Mutating a minibinder against a probable nicotinate-nucleotide adenylyltransferase

The target was a probable nicotinate-nucleotide adenylyltransferase from Actinomycetota, possibly a single domain of it.

Target sequence: MNKIGILGGTFDPPHEAHLEIARRSISQFGLNKVVFIPSGNPWQKKDSTSFLHRFEMTKILINESEYFEISDIEKSEENPSYTYETLLRFDHPKKELYFILGSDTAMNIKTWKNHNKLSELTNFLIALRREDNNETLKEYFPFEYSLIDGEKVDLSSSNIRSKLKRNEINDKDLSKEVLNYIKDNNLY

Starting 65-residue binder: MSLLERLAGQYGIPLEELIEAVTEYAIEKGMSPEKARQFAIDAVFSHRDGDLVEDLKEAVEDYVS

Modelled complex:
Amino acid sequence: MNKIGILGGTFDPPHEAHLEIARRSISQFGLNKVVFIPSGNPWQKKDSTSFLHRFEMTKILINESEYFEISDIEKSEENPSYTYETLLRFDHPKKELYFILGSDTAMNIKTWKNHNKLSELTNFLIALRREDNNETLKEYFPFEYSLIDGEKVDLSSSNIRSKLKRNEINDKDLSKEVLNYIKDNNLY
Amino acid sequence: MSLLERLAGQYGIPLEELIEAVTEYAIEKGMSPEKARQFAIDAVFSHRDGDLVEDLKEAVEDYVS
Repeated sequence: MNKIGILGGTFDPPHEAHLEIARRSISQFGLNKVVFIPSGNPWQKKDSTSFLHRFEMTKILINESEYFEISDIEKSEENPSYTYETLLRFDHPKKELYFILGSDTAMNIKTWKNHNKLSELTNFLIALRREDNNETLKEYFPFEYSLIDGEKVDLSSSNIRSKLKRNEINDKDLSKEVLNYIKDNNLY
Repeated sequence: MSLLERLAGQYGIPLEELIEAVTEYAIEKGMSPEKARQFAIDAVFSHRDGDLVEDLKEAVEDYVS
């Protein structure tokens, strides 16, 4: 059995909650690994958060884990990436593939291109965000899923970007290594 | 308050409504109507995670800056 988790995201920047959700998914569901897939260039953002930087920060974040891998399958400087097409290209059997989402992302899944076909390609693991509950999730998420156990997640990349602008970041939000990369490259 | 900002905290926003909201915000920030619509379509369809409304606002503001 080769159970693979996919953790997709912008990773702008990647952070400790990404690691925690991936760890819980492995432990709870017996995944052999989690593959982190940074998104391509979703809207031609300016230089500060290029695919290359987001990929490198994610690689740094996961470096110490034998269970985490990173893939550049969504690398693009020009075109947006779409999860349905990514999963088609990833081409792993549905019964052994697990797509990992936060509940906020899951509750907006109907805005994704070809969202109605995603369940043909993968199973779903969902981590509840701080303000969310399973009842609301059932209302908005159209597919079968499993909840990832543990404390609700309240850390986000947008919150971290805000803290960086205010010089309020701490080591519980970002690893020292990722923070050093951010500072060395003048990101955020 | 913009249409996009009024959608903050909502789930299950219809696709067409979200595209319209991002388009209007982009126009407000200085994009031509045609560029704003294409930008909105691309941003909405490729947005994968995070705080949907806040990240879409940030994407518009970054693009026009």

Every structure and binding effect described here was computed, not measured.

The binder's 47–49 loop sat by target G9, T10 and W112, with binder R48 salt-bridged to target E74. Helix 3 lay against target W43, P80, Y82 and K113, and helix 2 against target T111. Binder Y11 reached target M107, D132 and Y140, while helix 4 met target K46, N108 and R161. Each step mutated the best design so far, called the parent sequence.

Step 1. F39->L + D42->Y changed helix 3, where F39 rested on target W43 and D42 grazed target P80. The variant was far inferior by the score. It had no reliable pose, so its contacts could not be read. Losing an aromatic partner for the tryptophan or adding bulk at 42 may have been responsible.

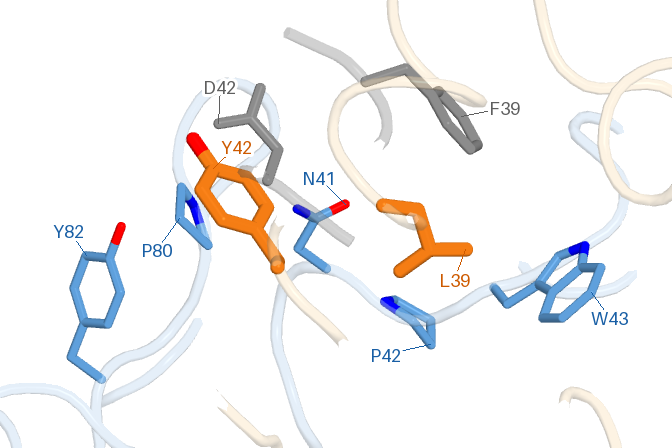
D42->Y and F39->L near target W43, P80 and Y82, with old side chains gray, new ones orange and target residues blue. Only one of the repeated predictions is pictured each time, with dashes for its possible hydrogen bonds; the description keeps to bonds found in a majority of the models.

Step 2. L18->G + D42->S removed a helix 2 leucine lying against target T111 and shortened the aspartate near target P80. The pair was expected to hurt greatly, and no convincing complex emerged. Glycine offers no side-chain packing and tends to destabilize helices, a plausible but unisolated cause.

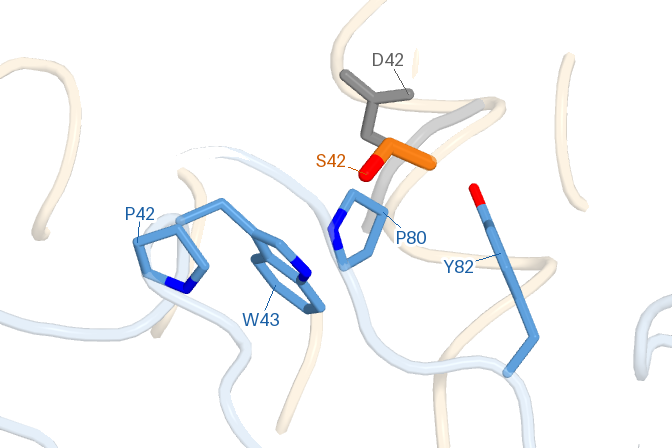
D42->S beside target P42, W43, P80 and Y82.

Step 3. The mutations were Y11->F + G12->K + R48->A + D55->Y. Y11 had hydrogen-bonded to target D132, G12 had skimmed target M107, and R48 and D55 had paired with target E74 and R161, respectively. The score placed this variant far below the parent sequence. Its placement was uncertain, perhaps because three polar links were removed together.

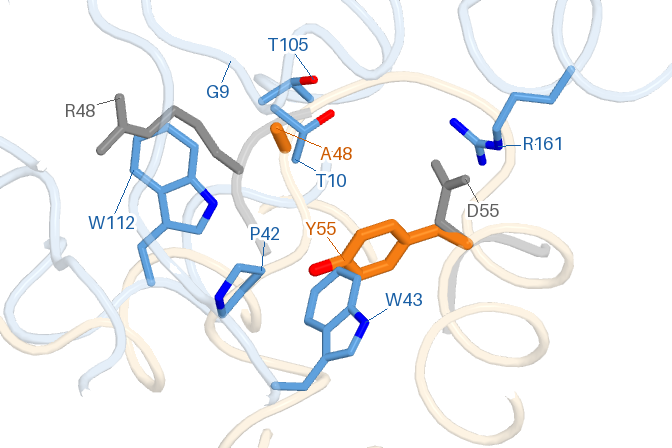
R48->A and D55->Y, overlaid on the earlier pose, near target G9, W112 and R161.

Step 4. A43->E + F45->A + D55->T + A59->L altered helices 3 and 4. A43 had brushed target W43, F45 had leaned on target Y82 and K113, D55 had paired with target R161, and A59 had no stable partner. A large loss was predicted, with no dependable pose. Removing the ring at 45 or placing a charge beside the tryptophan could each have contributed.

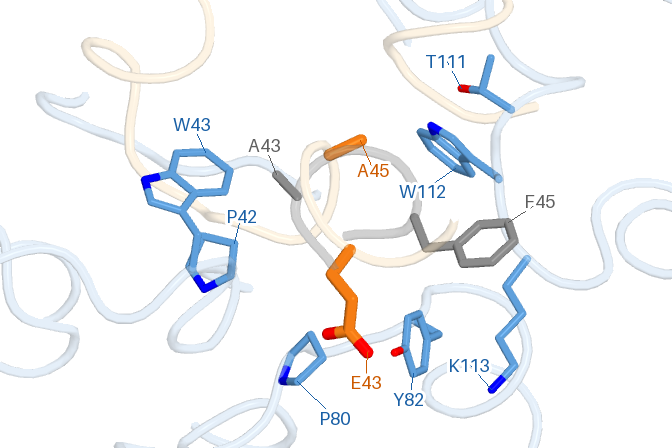
F45->A and A43->E, overlaid on the earlier pose, near target W43, Y82 and K113.

Step 5. D42->W + G50->V enlarged two residues with only marginal contacts, D42 with target P80 and G50 with target D104 and T105. By the score, the result was inferior. Yet W42 lay against target P42, W43 and P80, and V50 against target D104 and S156. The added contacts did not explain the loss, though binder R48 left target G9 and valine may have strained the loop.

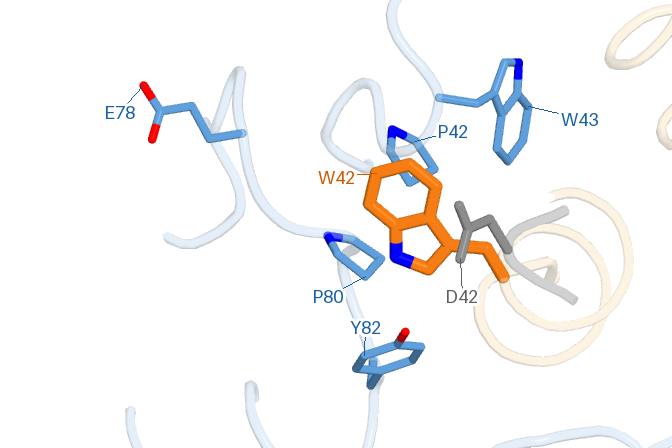
D42->W beside target P42, W43 and P80.

Step 6. In S46->E + D49->Q + A59->L + Y63->K, S46 had touched target P80 and D49 had hydrogen-bonded to the side chain and backbone of target T10. A59 had been free, and Y63 had grazed target W43 and K46. The combination was expected to hurt badly. No trustworthy pose was found; the longer glutamine may have fitted poorly by target T10, but any of the four could have mattered.

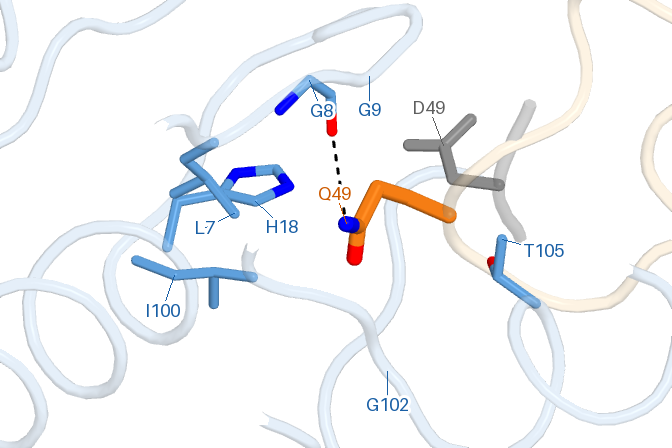
D49->Q near target G8, G9, H18 and T105.

Step 7. L15->V + F45->H replaced a leucine on target T111 and the ring against target Y82 and K113. This variant was far superior by the score and became the parent sequence. V15 still met target T111. H45 kept the ring's packing and added hydrogen bonds to the backbone of target T111 and, through its own backbone, to that of target K113. A polar ring probably suited this exposed backbone, although the two mutations were not separated.

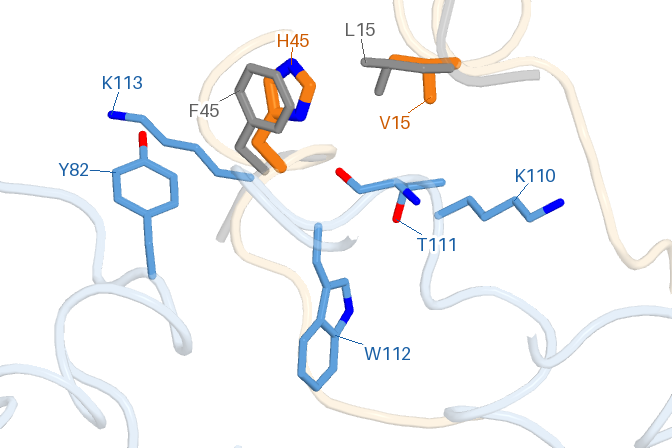
F45->H and L15->V around target Y82, T111 and K113.

Step 8. G12->V + R48->K changed two loop residues. G12 had skimmed target M107, N108 and Y140, while R48 had contacted target G9, E74, S81, T83, T105 and W112. The score was essentially level, and the parent sequence stayed. V12 settled against target M107 and Y140, and K48 retained the links to target E74 and S81 but lost the others. Gains and losses may have cancelled.

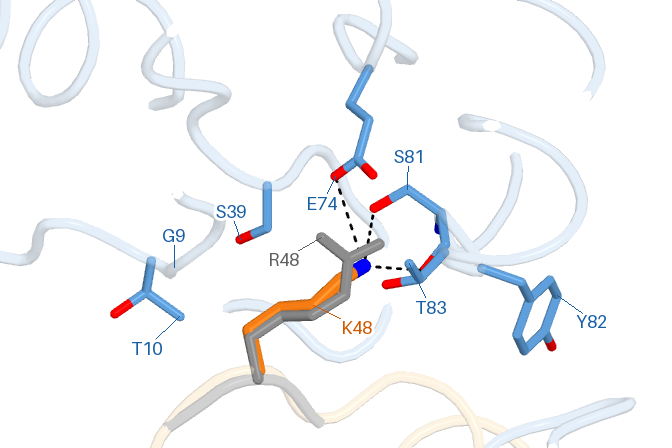
R48->K among target G9, E74, S81 and T83.

Step 9. Y11->R + H47->N replaced a tyrosine touching target D104, M107, D132 and Y140 and a histidine hydrogen-bonded to target T111 and W112. Together they were expected to hurt. R11 formed a salt bridge with target D132 but approached the like-charged target R130. N47 kept only a bond from its backbone to target W112. In this background, the new ion pair apparently did not offset the other changes.

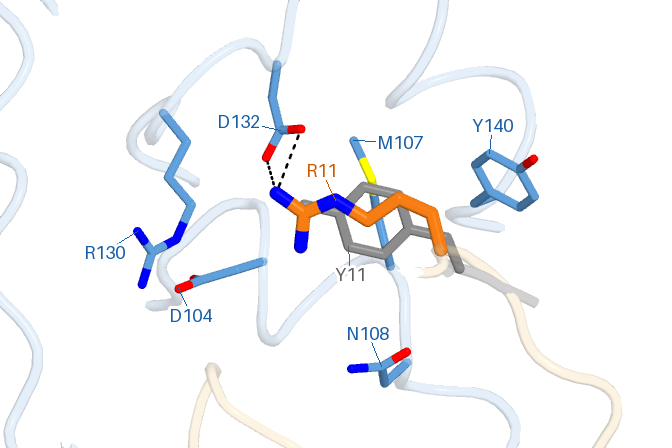
Y11->R near target M107, R130, D132 and Y140.

Step 10. Y11->R + G12->V + K29->L + R48->K combined three earlier mutations with one at a helix 2 position off the interface. Y11 and G12 had faced target M107 and Y140, and R48 had paired with target E74. The set scored as superior and was carried forward. R11 paired with target D132, V12 covered target M107 and Y140, and the backbones of binder R11 and I13 bonded to target N108. K48 held target E74, and L29 made no lasting target contact. Valine may have supplied packing that the tyrosine gave up. The gain over step 8 pointed to Y11->R, K29->L or both.

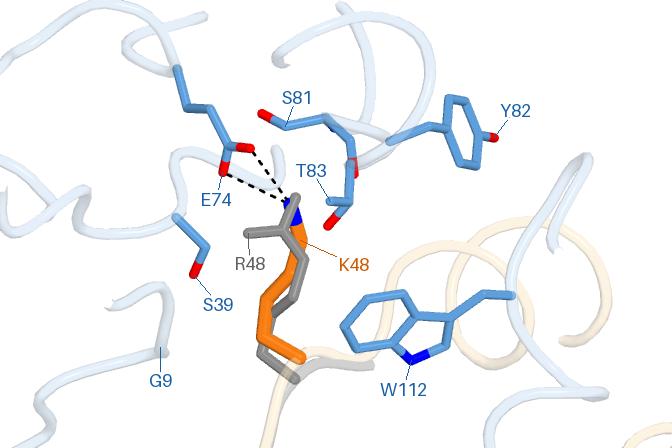
R48->K surrounded by target G9, S39, E74 and S81.

Step 11. Q38->E + Y63->A changed a helix 3 glutamine with no regular partner and a helix 4 tyrosine now resting on target W43. The variant proved inferior by the score. Neither new residue held a target contact, and binder H45 lost target Y82 and K113. Uncovering the tryptophan was a likely cost, though the added charge was not tested alone.

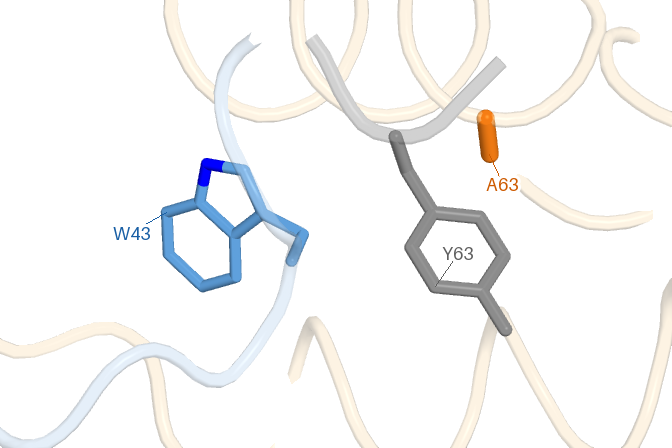
Y63->A next to target W43.

Step 12. R11->K + D62->N altered the arginine paired with target D132 and a helix 4 aspartate against target K46. No appreciable change was predicted, so the parent sequence was retained. K11 preserved the salt bridge and bonded to the backbone of target E131, while N62 stayed against target K46. Either cation seemed adequate at 11, and the charge at 62 looked dispensable.

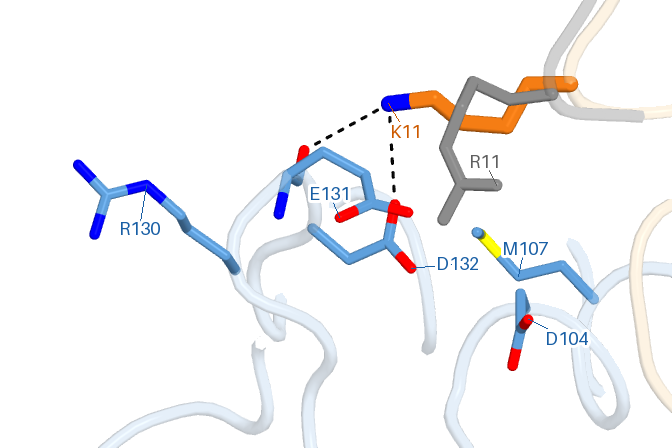
R11->K near target R130, E131 and D132.

Step 13. R11->L + S46->N removed the charge facing target D132 and enlarged a serine now against target Y82. These mutations were expected to hurt severely. L11 met target M107 and T136 but could not form a salt bridge. N46 reached target P80 and S81, while neighboring binder H45 lost its hold on target K113. The missing ion pair, a disturbed end of helix 3, or both could have been the cause.

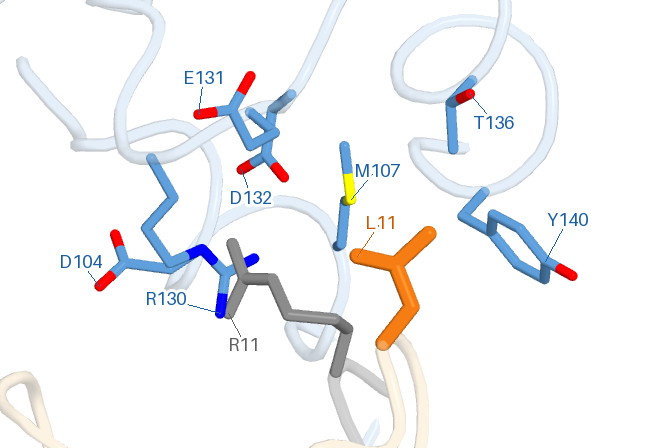
R11->L near target M107, D132 and T136.

Step 14. V12->I + L52->R changed the valine on target M107 and Y140 and a helix 4 leucine on target N108. The score barely moved, and neither mutation was kept. I12 had the same partners as valine. R52 stayed on target N108 and bonded to target T111, while binder V44 lost that threonine. Both positions appeared to tolerate a longer side chain.

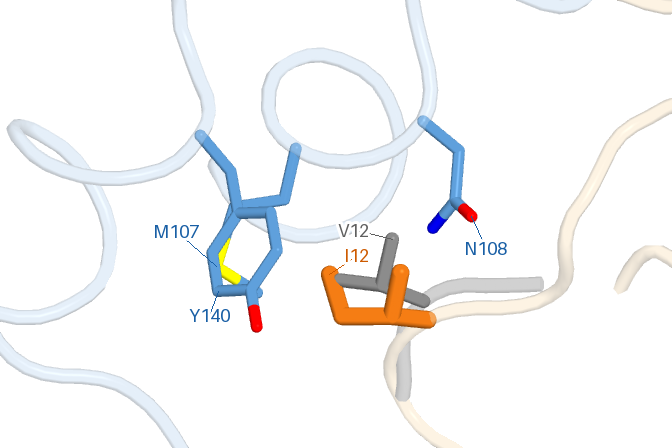
V12->I beside target M107, N108 and Y140.

Step 15. V12->P + K48->Q replaced that same valine and the lysine paired with target E74. The outcome was far inferior by the score. P12 kept only target Y140, and Q48 merely brushed target T105 and W112. Neutral glutamine could not make the salt bridge, a probable cost. Proline may also have distorted its loop, since binder R11 lost target M107 and N108.

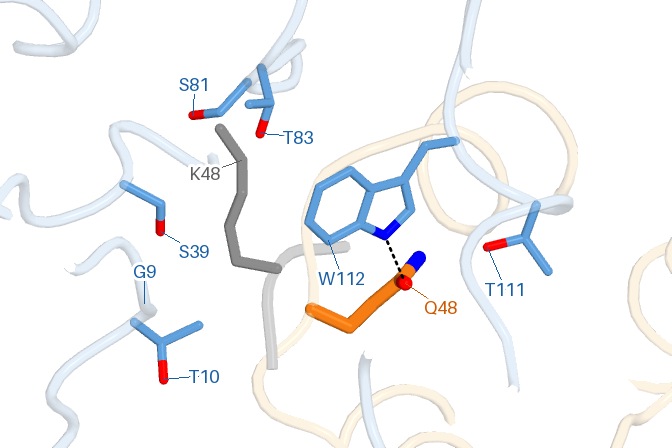
K48->Q near target G9, S81, T83 and W112.

Step 16. L18->N + V44->S made two hydrophobic helix residues polar; V44 had rested on target T111, which L18 now only grazed. A large drop in the score followed. N18 lost the target, S44 scarcely reached it, and binder L52 and Y63 lost packing too. Such scattered losses suggested that the original residues helped hold the binder's helices together.

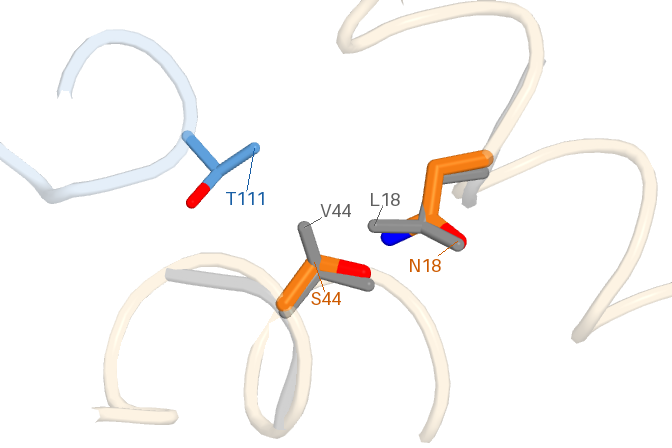
V44->S and L18->N beside target T111.

Step 17. L18->A + D62->E shortened the leucine near target T111 and lengthened the aspartate against target K46. This pairing was expected to hurt. A18 made no lasting target contact and E62 remained on target K46, while binder L52 and D55 lost target N108 and R161, respectively. As in steps 2 and 16, removing L18 may have weakened the binder's own packing.

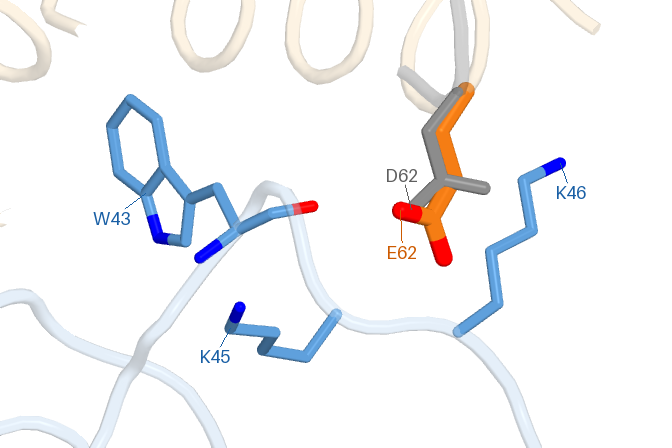
D62->E near target W43, K45 and K46, with the old binder overlaid on the new pose.

Step 18. H47->N + D55->S replaced a histidine whose backbone bonded to target W112 and an aspartate salt-bridged to target R161. The variant was superior by the score and was adopted. N47 kept the backbone bond, and S55 had no stable partner. Binder K48 gained packing on target W112, and the backbones of binder K48 and G50 bonded to target T105. The loop may have seated better, but H47->N had also been part of the loss in step 9, so the credit remained unclear.

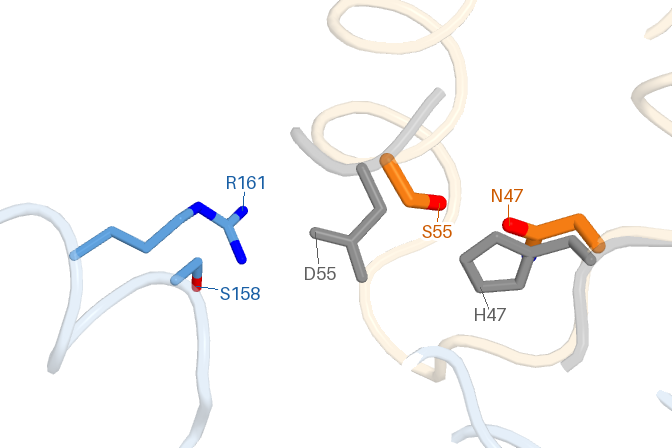
H47->N and D55->S, with target S158 and R161.

The step 18 design was the best overall, far superior to the start by the score and with a confidently predicted interface. It carried Y11->R + G12->V + L15->V + K29->L + F45->H + H47->N + R48->K + D55->S.

Final sequence: MSLLERLAGQRVIPVEELIEAVTEYAIELGMSPEKARQFAIDAVHSNKDGDLVESLKEAVEDYVS

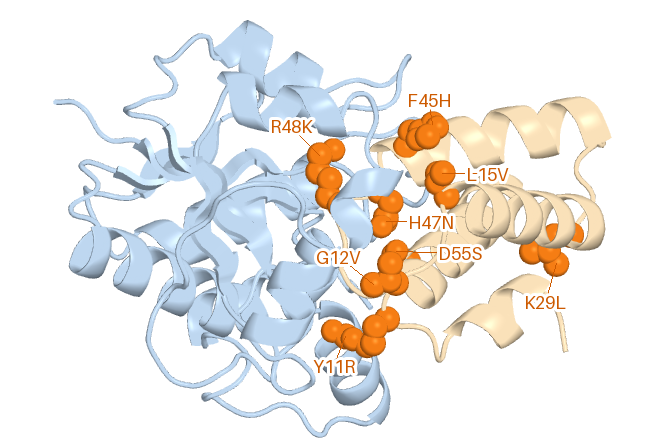
The final complex, with the target pale blue, the binder pale orange and side chains differing from the start as orange spheres.

Although mutations always came in groups, the predictions favored a consistent pattern. At the center were lysine or arginine at binder 48 for target E74, aspartate at 49 for target T10, and a loop backbone bonded to target T105 and W112. Beside these, they favored histidine at 45, packing on target Y82 and K113 while bonding to nearby backbone. On one flank, binder 11 suited a cation facing target D132 when 12 offered valine or isoleucine to target M107 and Y140. On the other, binder F39, A43, A59 and Y63 covered target W43. Binder E58 paired with target R161, while a second acid at 55 appeared unnecessary.

The predictions argued against neutral residues at binder 48, nonpolar ones at 11, proline at 12, and removing the rings at 39, 45 or 63. Smaller or polar replacements at 18 and 44, and bulkier residues at 42, 46, 49 and 50, also appeared only in variants that scored as inferior.